Researcher: The target is a DUF3108 domain-containing protein from Oceanospirillum.

Target sequence: MPKLRLLPIILLMLWYKPALASSLALSPFEAVYRTTYNLGVSIDVKAQRSLSQKPDGTWVLDFHAKNWFAKIQQTSTFNWGEDNHLMPLLYRRYQSVFGNSKEQRVIFHWDNMQVTNDIDNKPWLMNILPGTQDLLSYQLKLRYDLQASPEQKDFVYEVADGGKVKTFTFRVIGEETINTPMGQLNSIKIESLRHSEKDVEHLIWLAKDWDNMLVRVEAVRKRDEEEPIVLHSATVNGIQMKGF

Starting minibinder: MKTKVKEMIYAMFAFIFFQFHFTLSDEEYEENKEMIDSAAKLMVELADKGYTEEEIIEIVKEFIKDYEKR

Predicted starting complex, target first:
């Protein structure tokens, strides 16, 4: 019965295909974030984040913001692979405050498990662990790790930052519908322990229906003059996003 | 203190707050916060002495340049 030999192959193909379809695709996006700082007058701050793929197949995650006295731009260039494998290659940061600029680079050398930290042309080497991220790339990695492990509550990242490897911890605490300038969104709510050992510092909301795109960030111990950072507008694959 | 100087100071803190909660490292947050606190004190002193907005901006630019050399 030669037809019976095809069934095992078909079952293997079906078993592999759902996993690959659910985890592989990054989508280029552009997002605008806003916050307000209230000090008797409202002061608006706006920042932009984008993800694009270069012709050589590497990805670039960009963040930039500016106002009348300061500009910051950050980029992470990385390879993206199966099982949400994010391999950073180069992190760059440019900052100007009242015309006084700083440049920083973190260059990843995966063959030696090291990075070159370069601050204003003063480079030095630091050892890293497998899976180490940069200050932008861990944010993207979290979005996809949440999709790959929907029952997991705690997510931990080793991040190369300022010549140190730091541990950033995120804890899923629930889901809720939130109001945004784009409409209502179903969100995952997350606690961040980014800046302290065990104290929650931030609450983070990710849009479930938009590949866990960041939609709100708020400090747990916020000052009276502080407002949450909120996603104002977004496009994904050139399509303007709308909530319900 | 002049209203414009107050707005300048609060815009500096708003920018740091935004960057800290979005992308800044712990070290960069602390460095920027300390620098901005010091610059804000200088702006208040200059405003109380009657310096113009333009004069204050130029003096603070030099202060920040020198601060980063510390």
């Amino acid at each position: 019965m030669p037809k019976l030999r095809l069934l095992p192959i078909i079952l293997l193909m079906l078993w592999y295909k759902p996993a690959l379809a659910s985890s592989l695709a990054l989508s280029p996006f552009e997002a605008v974030y806003r916050t307000t700082y209230n000090l008797g007058v409202s002061i608006d701050v706006k920042a932009q984040r984008s993800l694009s793929q270069k012709p050589d197949g590497t990805w670039v995650l960009d963040f930039h913001a500016k106002n009348w006295f300061a500009k910051i731009q950050q980029t992470s260039t990385f390879n993206w692979g199966e099982d949400n494998h994010l391999m950073p290659l180069l992190y760059r940061r440019y900052q100007s405050v009242f015309g006084n600029s700083k440049e920083q680079r973190v260059i990843f050398h995966w063959d030696n498990m090291q990075v070159t930290n370069d601050i204003d042309n003063k480079p030095w080497l630091m050892n890293i662990l497998p899976g180490t991220q940069d200050l932008l790339s861990y944010q993207l990695k979290l979005r996809y790790d949440l999709q790959a492990s929907p029952e997991q509550k705690d997510f931990v990242y080793e991040v190369a930052d300022g010549g140190k490897v730091k541990t950033f911890t995120f804890r899923v605490i629930g889901e809720e519908t939130i109001n945004t300038p784009m409409g209502q969104l179903n969100s995952i709510k997350i606690e961040s322990l980014r800046h302290s050992e065990k104290d929650v510092e931030h609450l983070i909301w990710l849009a479930k229906d938009w590949d866990n795109m960041l939609v709100r960030v708020e400090a747990v111990r916020k000052r009276d003059e502080e407002e949450p950072i909120v996603l104002h507008s977004a496009t994904v694959n050139g399509i303007q996003m709308k909530g319900f | 203190m002049k209203t414009k100087v107050k707005e300048m100071i609060y815009a500096m803190f708003a920018f740091i707050f935004f960057q800290f909660h979005f992308t800044l490292s712990d070290e960069e947050y602390e460095e920027n916060k300390e620098m901005i606190d010091s610059a804000a004190k200088l702006m208040v002193e200059l405003a109380d002495k009657g310096y113009t907005e333009e004069e204050i901006i130029e003096i603070v630019k030099e202060f920040i340049k020198d601060y980063e050399k510390r």

Modeller: All structures and changes in binding here are predictions, not measurements.

Researcher: What does Ser25→Asp do in the binder loop after helix 1?

Modeller: The design is predicted to bind better and becomes the current lead. The starting binder cannot be placed reliably on the target, whereas Asp25 forms salt bridges with target Lys166 and Arg194 and rests against Phe168. Pairing with that basic patch probably outweighs repulsion from the target's nearby Glu201.

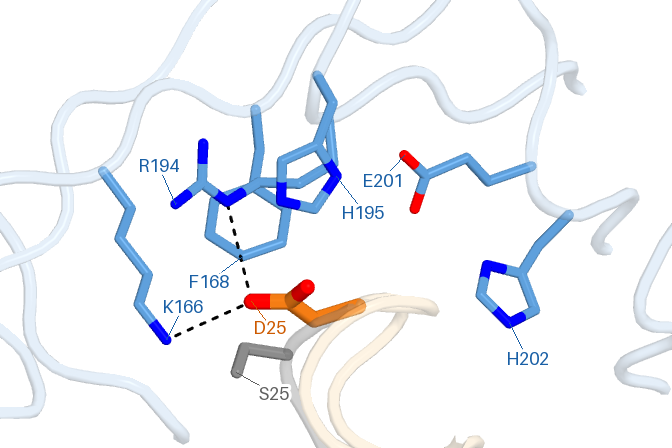
Ser25→Asp, with the old binder laid onto the new pose: old side chain gray, new one orange, and target residues, including Lys166, Phe168 and Arg194, blue. Dashes in these pictures mark polar contacts in a single prediction; the text goes by what most predictions agree on, which may be fewer bonds.

Researcher: And Tyr10→Leu, in binder helix 1?

Modeller: Predicted binding is about the same, so Tyr10 stays. Leucine loses the hydrogen bond to the backbone of target Leu39, but still touches Leu39, Val41 and Ile43 and adds Tyr37. Nonpolar contact may be enough here.

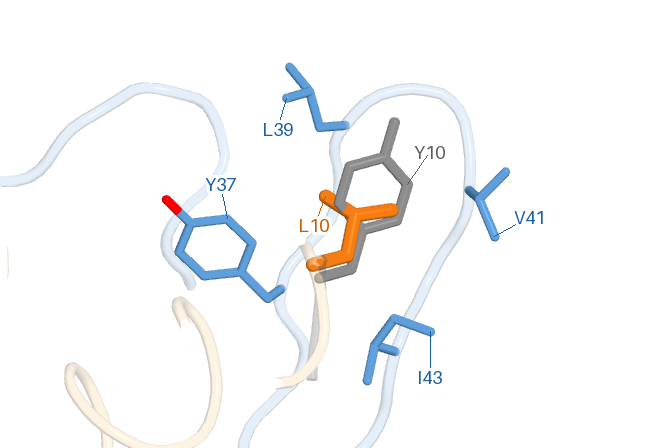
Tyr10→Leu beside target Tyr37, Leu39, Val41 and Ile43.

Researcher: What about Phe17→Lys, further along that helix?

Modeller: It is predicted to bind better and is carried forward. Phenylalanine lies against target Thr35, Tyr37, Glu226 and Glu227. Lysine instead hydrogen-bonds to Thr35 and to the backbones of Thr36 and Glu227. This oxygen-rich patch seems to suit an amino group more than a ring.

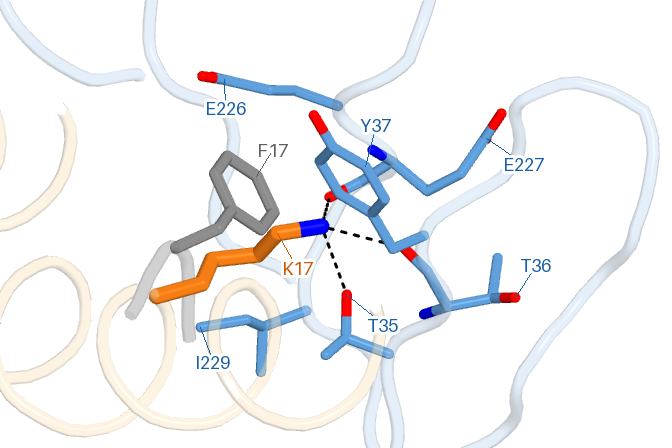
Phe17→Lys near target Thr35, Thr36, Glu226 and Glu227.

Researcher: How does Asp26→Glu fare in the binder loop?

Modeller: Modelled binding is essentially unchanged, and Asp26 remains. Both acids touch target Glu201, while the salt bridge moves from target Arg221 to Arg223. Binder Glu30 gains bridges to those arginines and binder Glu28 loses its bridge to target Arg93, so gains and losses may cancel.

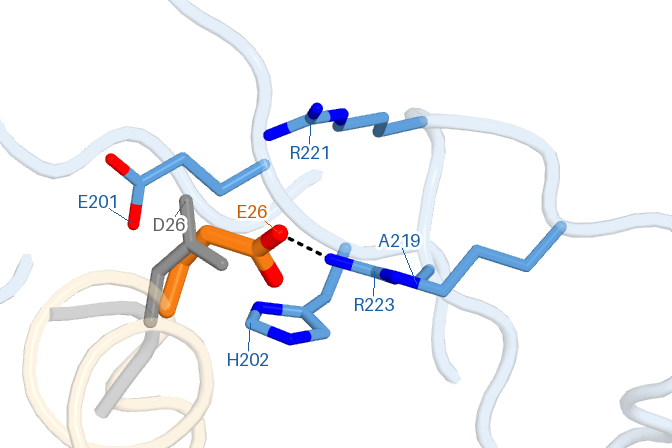
Asp26→Glu with target Glu201, Arg221 and Arg223.

Researcher: Suppose Lys17→Met comes with Lys33→Gln, in binder helix 2.

Modeller: That design is predicted to bind far worse, and both lysines stay. Met17 loses the hydrogen bonds to target Thr35, Thr36 and Glu227 and finds no lasting contact. Gln33 removes a positive charge near target Arg223, which it only grazes. I suspect the lost hydrogen bonds, but neither substitution appears alone.

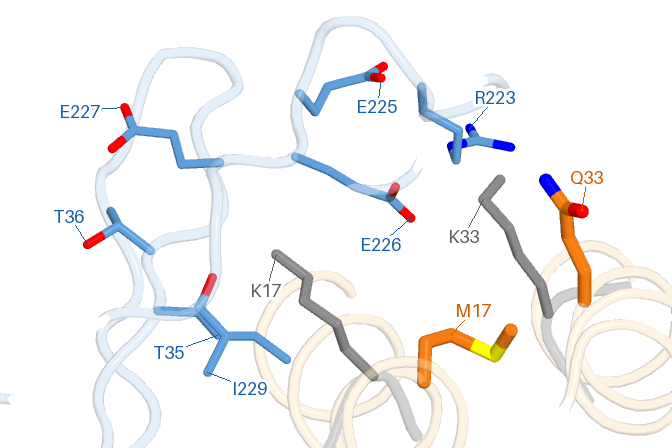
Lys17→Met and Lys33→Gln with target Thr35, Thr36, Arg223 and Glu227.

Researcher: What happens with Ala11→Ser in helix 1?

Modeller: It is expected to bind about as well, so the current lead keeps alanine. Either small side chain sits against target Phe69, and the hydroxyl finds no hydrogen-bond partner on the target, which may explain the tie.

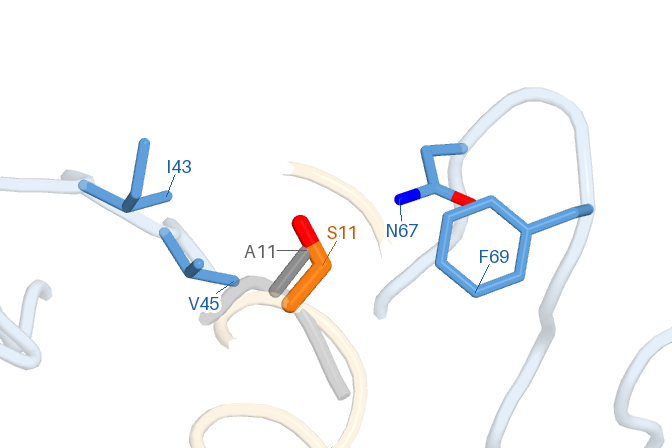
Ala11→Ser near target Ile43, Val45, Asn67 and Phe69.

Researcher: And Thr23→Asn, at the end of that helix?

Modeller: This one is predicted to bind worse and is dropped. Both residues touch target Leu135 and hydrogen-bond through their backbone to target Tyr138, so the local contacts don't explain it. Elsewhere, binder Met12 loses target Val97 and binder Phe15 loses target Val45, perhaps reflecting a shifted helix.

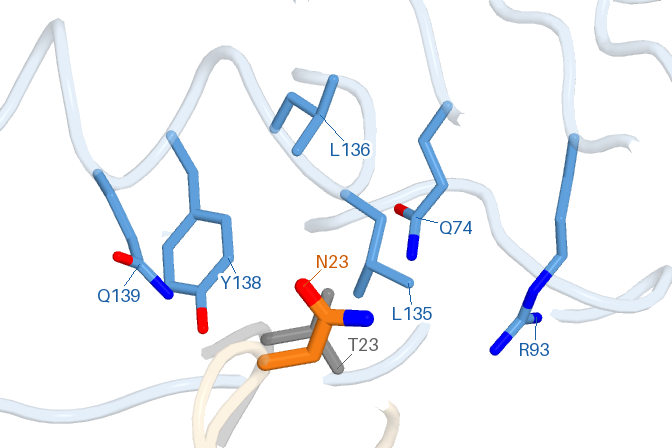
Thr23→Asn beside target Leu135, Tyr138 and Gln139.

Researcher: What about Asp26→His in the loop, together with Glu68→Thr in helix 3?

Modeller: The pair is predicted to bind far worse, so neither is kept. His26 loses the salt bridge to target Arg221 and only brushes Arg194, Glu201 and His202. Thr68 loses the bridge to target Lys102 and makes no stable contact. Removing either acid could be responsible.

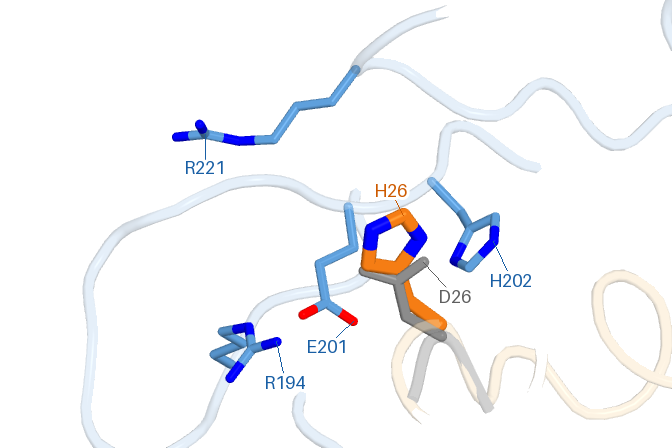
Asp26→His among target Arg194, Glu201, His202 and Arg221.

Researcher: How does Ala14→Lys do, in helix 1?

Modeller: Far worse in predicted binding, and alanine stays. Its methyl group sits against target Val45, while the lysine design has no reliable placement. A long, charged side chain probably cannot fit this close, nonpolar spot.

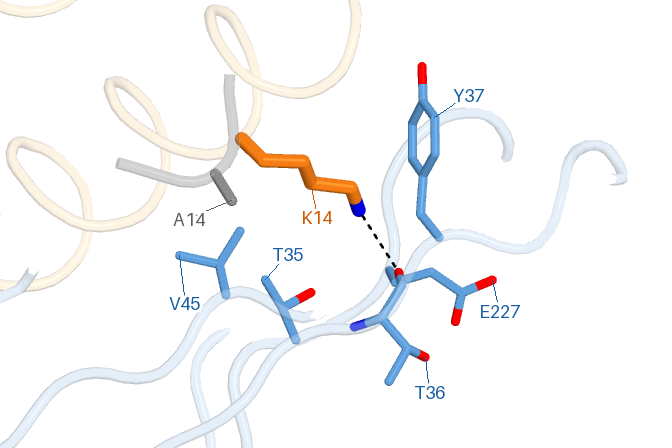
Ala14→Lys with target Thr35, Tyr37 and Val45.

Researcher: And Glu7→Leu, earlier in the helix?

Modeller: It too is predicted to bind far worse and is discarded. Glu7 touches target Ile43, and with leucine the binder's position becomes uncertain. That contact offers no explanation, since leucine would ordinarily suit an isoleucine neighbour.

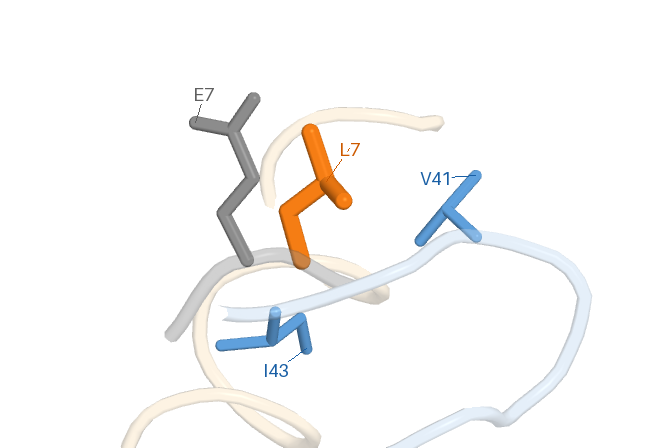
Glu7→Leu near target Val41 and Ile43.

Researcher: What does Leu24→Ile do in the loop?

Modeller: The design is predicted to bind far worse, so Leu24 remains. Leucine nestles among target Phe170, His202 and Ile204, whereas isoleucine yields no trustworthy arrangement of the complex. The two are similarly hydrophobic, so shape may matter: isoleucine branches closer to the backbone.

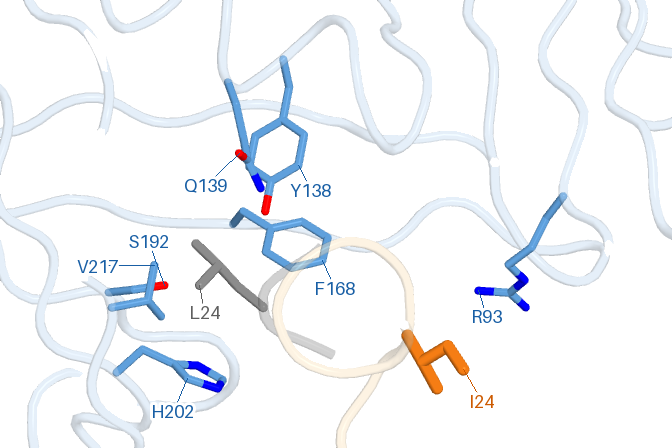
Leu24→Ile, with the variant laid onto the earlier design's pose, near target Phe168, Ser192, His202 and Val217.

Researcher: What about Gln19→Leu in helix 1?

Modeller: Predicted binding is worse, and glutamine is retained. Gln19 hydrogen-bonds to target Gln74, Gln95 and the backbone of Tyr94. Leucine keeps contact with target Ile72 and reaches Phe63, but that apparently does not repay the loss of the polar network.

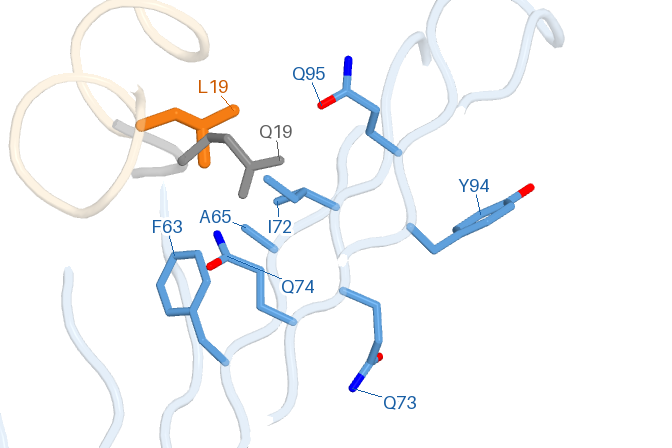
Gln19→Leu with target Phe63, Ile72, Gln74, Tyr94 and Gln95.

Researcher: How do Phe22→Met in helix 1 and Glu27→Asp in the loop fare together?

Modeller: They give a design predicted to bind better, which becomes the current lead. Met22 gives up target Arg49 but keeps Tyr33, Phe63, Leu214 and Ile229, along with its backbone hydrogen bond to Gln139. Asp27 retains the hydrogen bond to target His195 and adds salt bridges with Lys166 and Arg194. Those bridges are a plausible cause, though methionine's flexibility could also contribute.

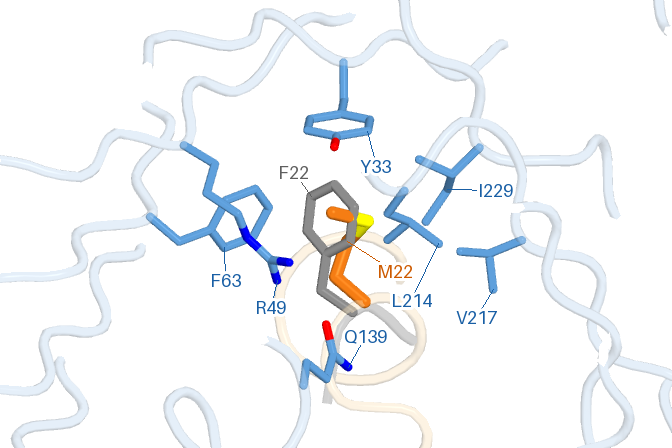
Phe22→Met among target Tyr33, Arg49, Phe63, Leu214 and Ile229.

Researcher: And Met12→Ala in helix 1 with Asp25→Ala in the loop?

Modeller: That combination is predicted to bind worse and is set aside. Ala12 still touches target Phe69 but trades Val97 for Phe98. Ala25 touches target Leu135, losing Phe168 and the salt bridges to Lys166 and Arg194. This fits the earlier benefit of Asp25, although shortening residue 12 may share the blame.

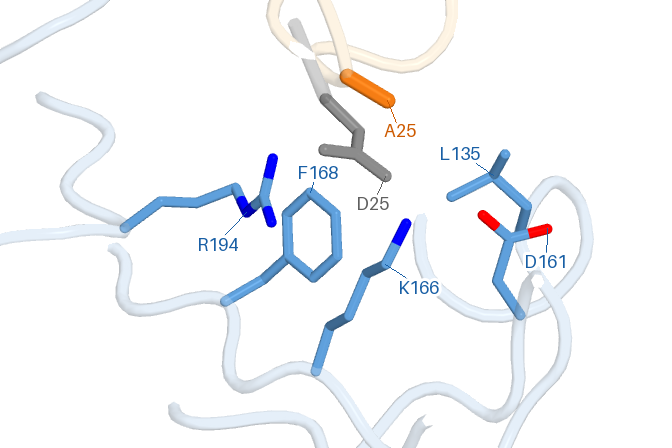
Asp25→Ala with target Leu135, Lys166, Phe168 and Arg194.

Researcher: What about Ile57→Val with Val60→Met, both in helix 3?

Modeller: The design is predicted to bind better, and both substitutions are kept. Their partners are unchanged: target Trp68 and Phe98 for residue 57, and Phe98 for residue 60. Elsewhere, binder Met12 gains target Phe98 and binder Phe15 gains target Ile72, while binder Tyr10 loses its hydrogen bond to target Leu39. The helices may settle more snugly around the aromatic residues, but neither substitution can be credited alone.

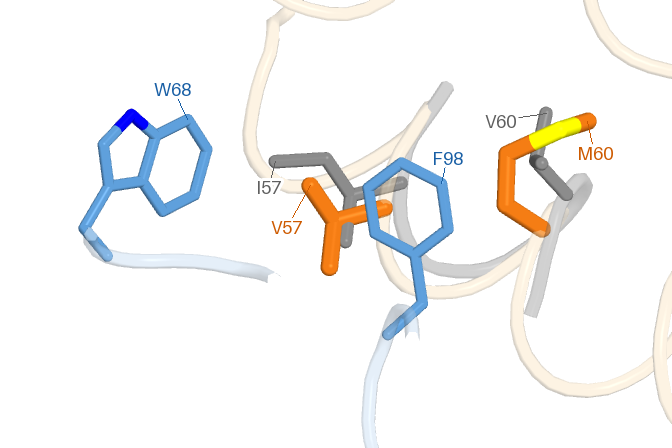
Ile57→Val and Val60→Met beside target Trp68 and Phe98.

Researcher: Which design is best overall?

Modeller: That last one, which is predicted to bind far better than the start and has a confidently modelled interface. It carries Phe17→Lys, Phe22→Met, Ser25→Asp, Glu27→Asp, Ile57→Val and Val60→Met.

Final sequence: MKTKVKEMIYAMFAFIKFQFHMTLDDDEYEENKEMIDSAAKLMVELADKGYTEEEIVEIMKEFIKDYEKR

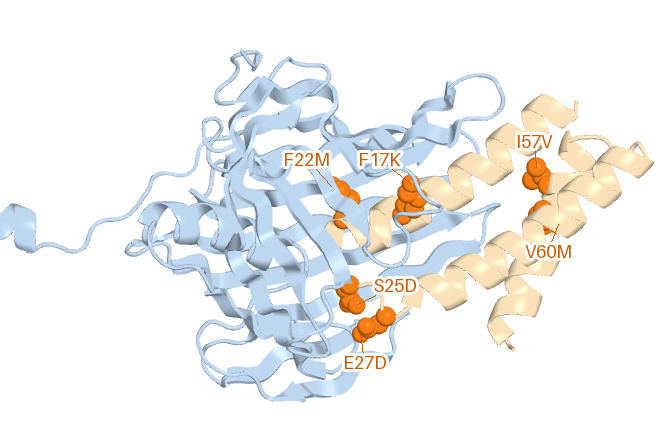
The whole final complex, with the target pale blue, the binder pale orange and side chains that differ from the start as orange spheres.

Researcher: So what does this target want from a binder?

Modeller: The predictions favor a largely hydrophobic helix across the target's strands. Binder Phe15, Phe18 and Met22 cover a surface including target Tyr33, Val45, Phe63 and Ile72, though positions 15 and 18 are never varied. Nonpolar side chains at binder positions 8, 12, 57 and 60 meet the target loops bearing Trp68, Phe69 and Phe98.

They also favor specific polar partners: binder Lys17 by target Thr35 and Glu227, binder Gln19 by target Gln74 and Gln95, and binder Asp25 facing target Lys166 and Arg194. Acids at binder positions 26, 27 and 68 look useful too, but that evidence comes from paired substitutions.

On the binder, the predictions favor keeping Glu7, Thr23, Leu24 and a small residue at 14, while tolerating leucine at 10, serine at 11 and glutamate at 26. They argue against a long, charged side chain at 14, nonpolar replacements at 17 or 19, and assuming that a swap as modest as Leu24→Ile is harmless.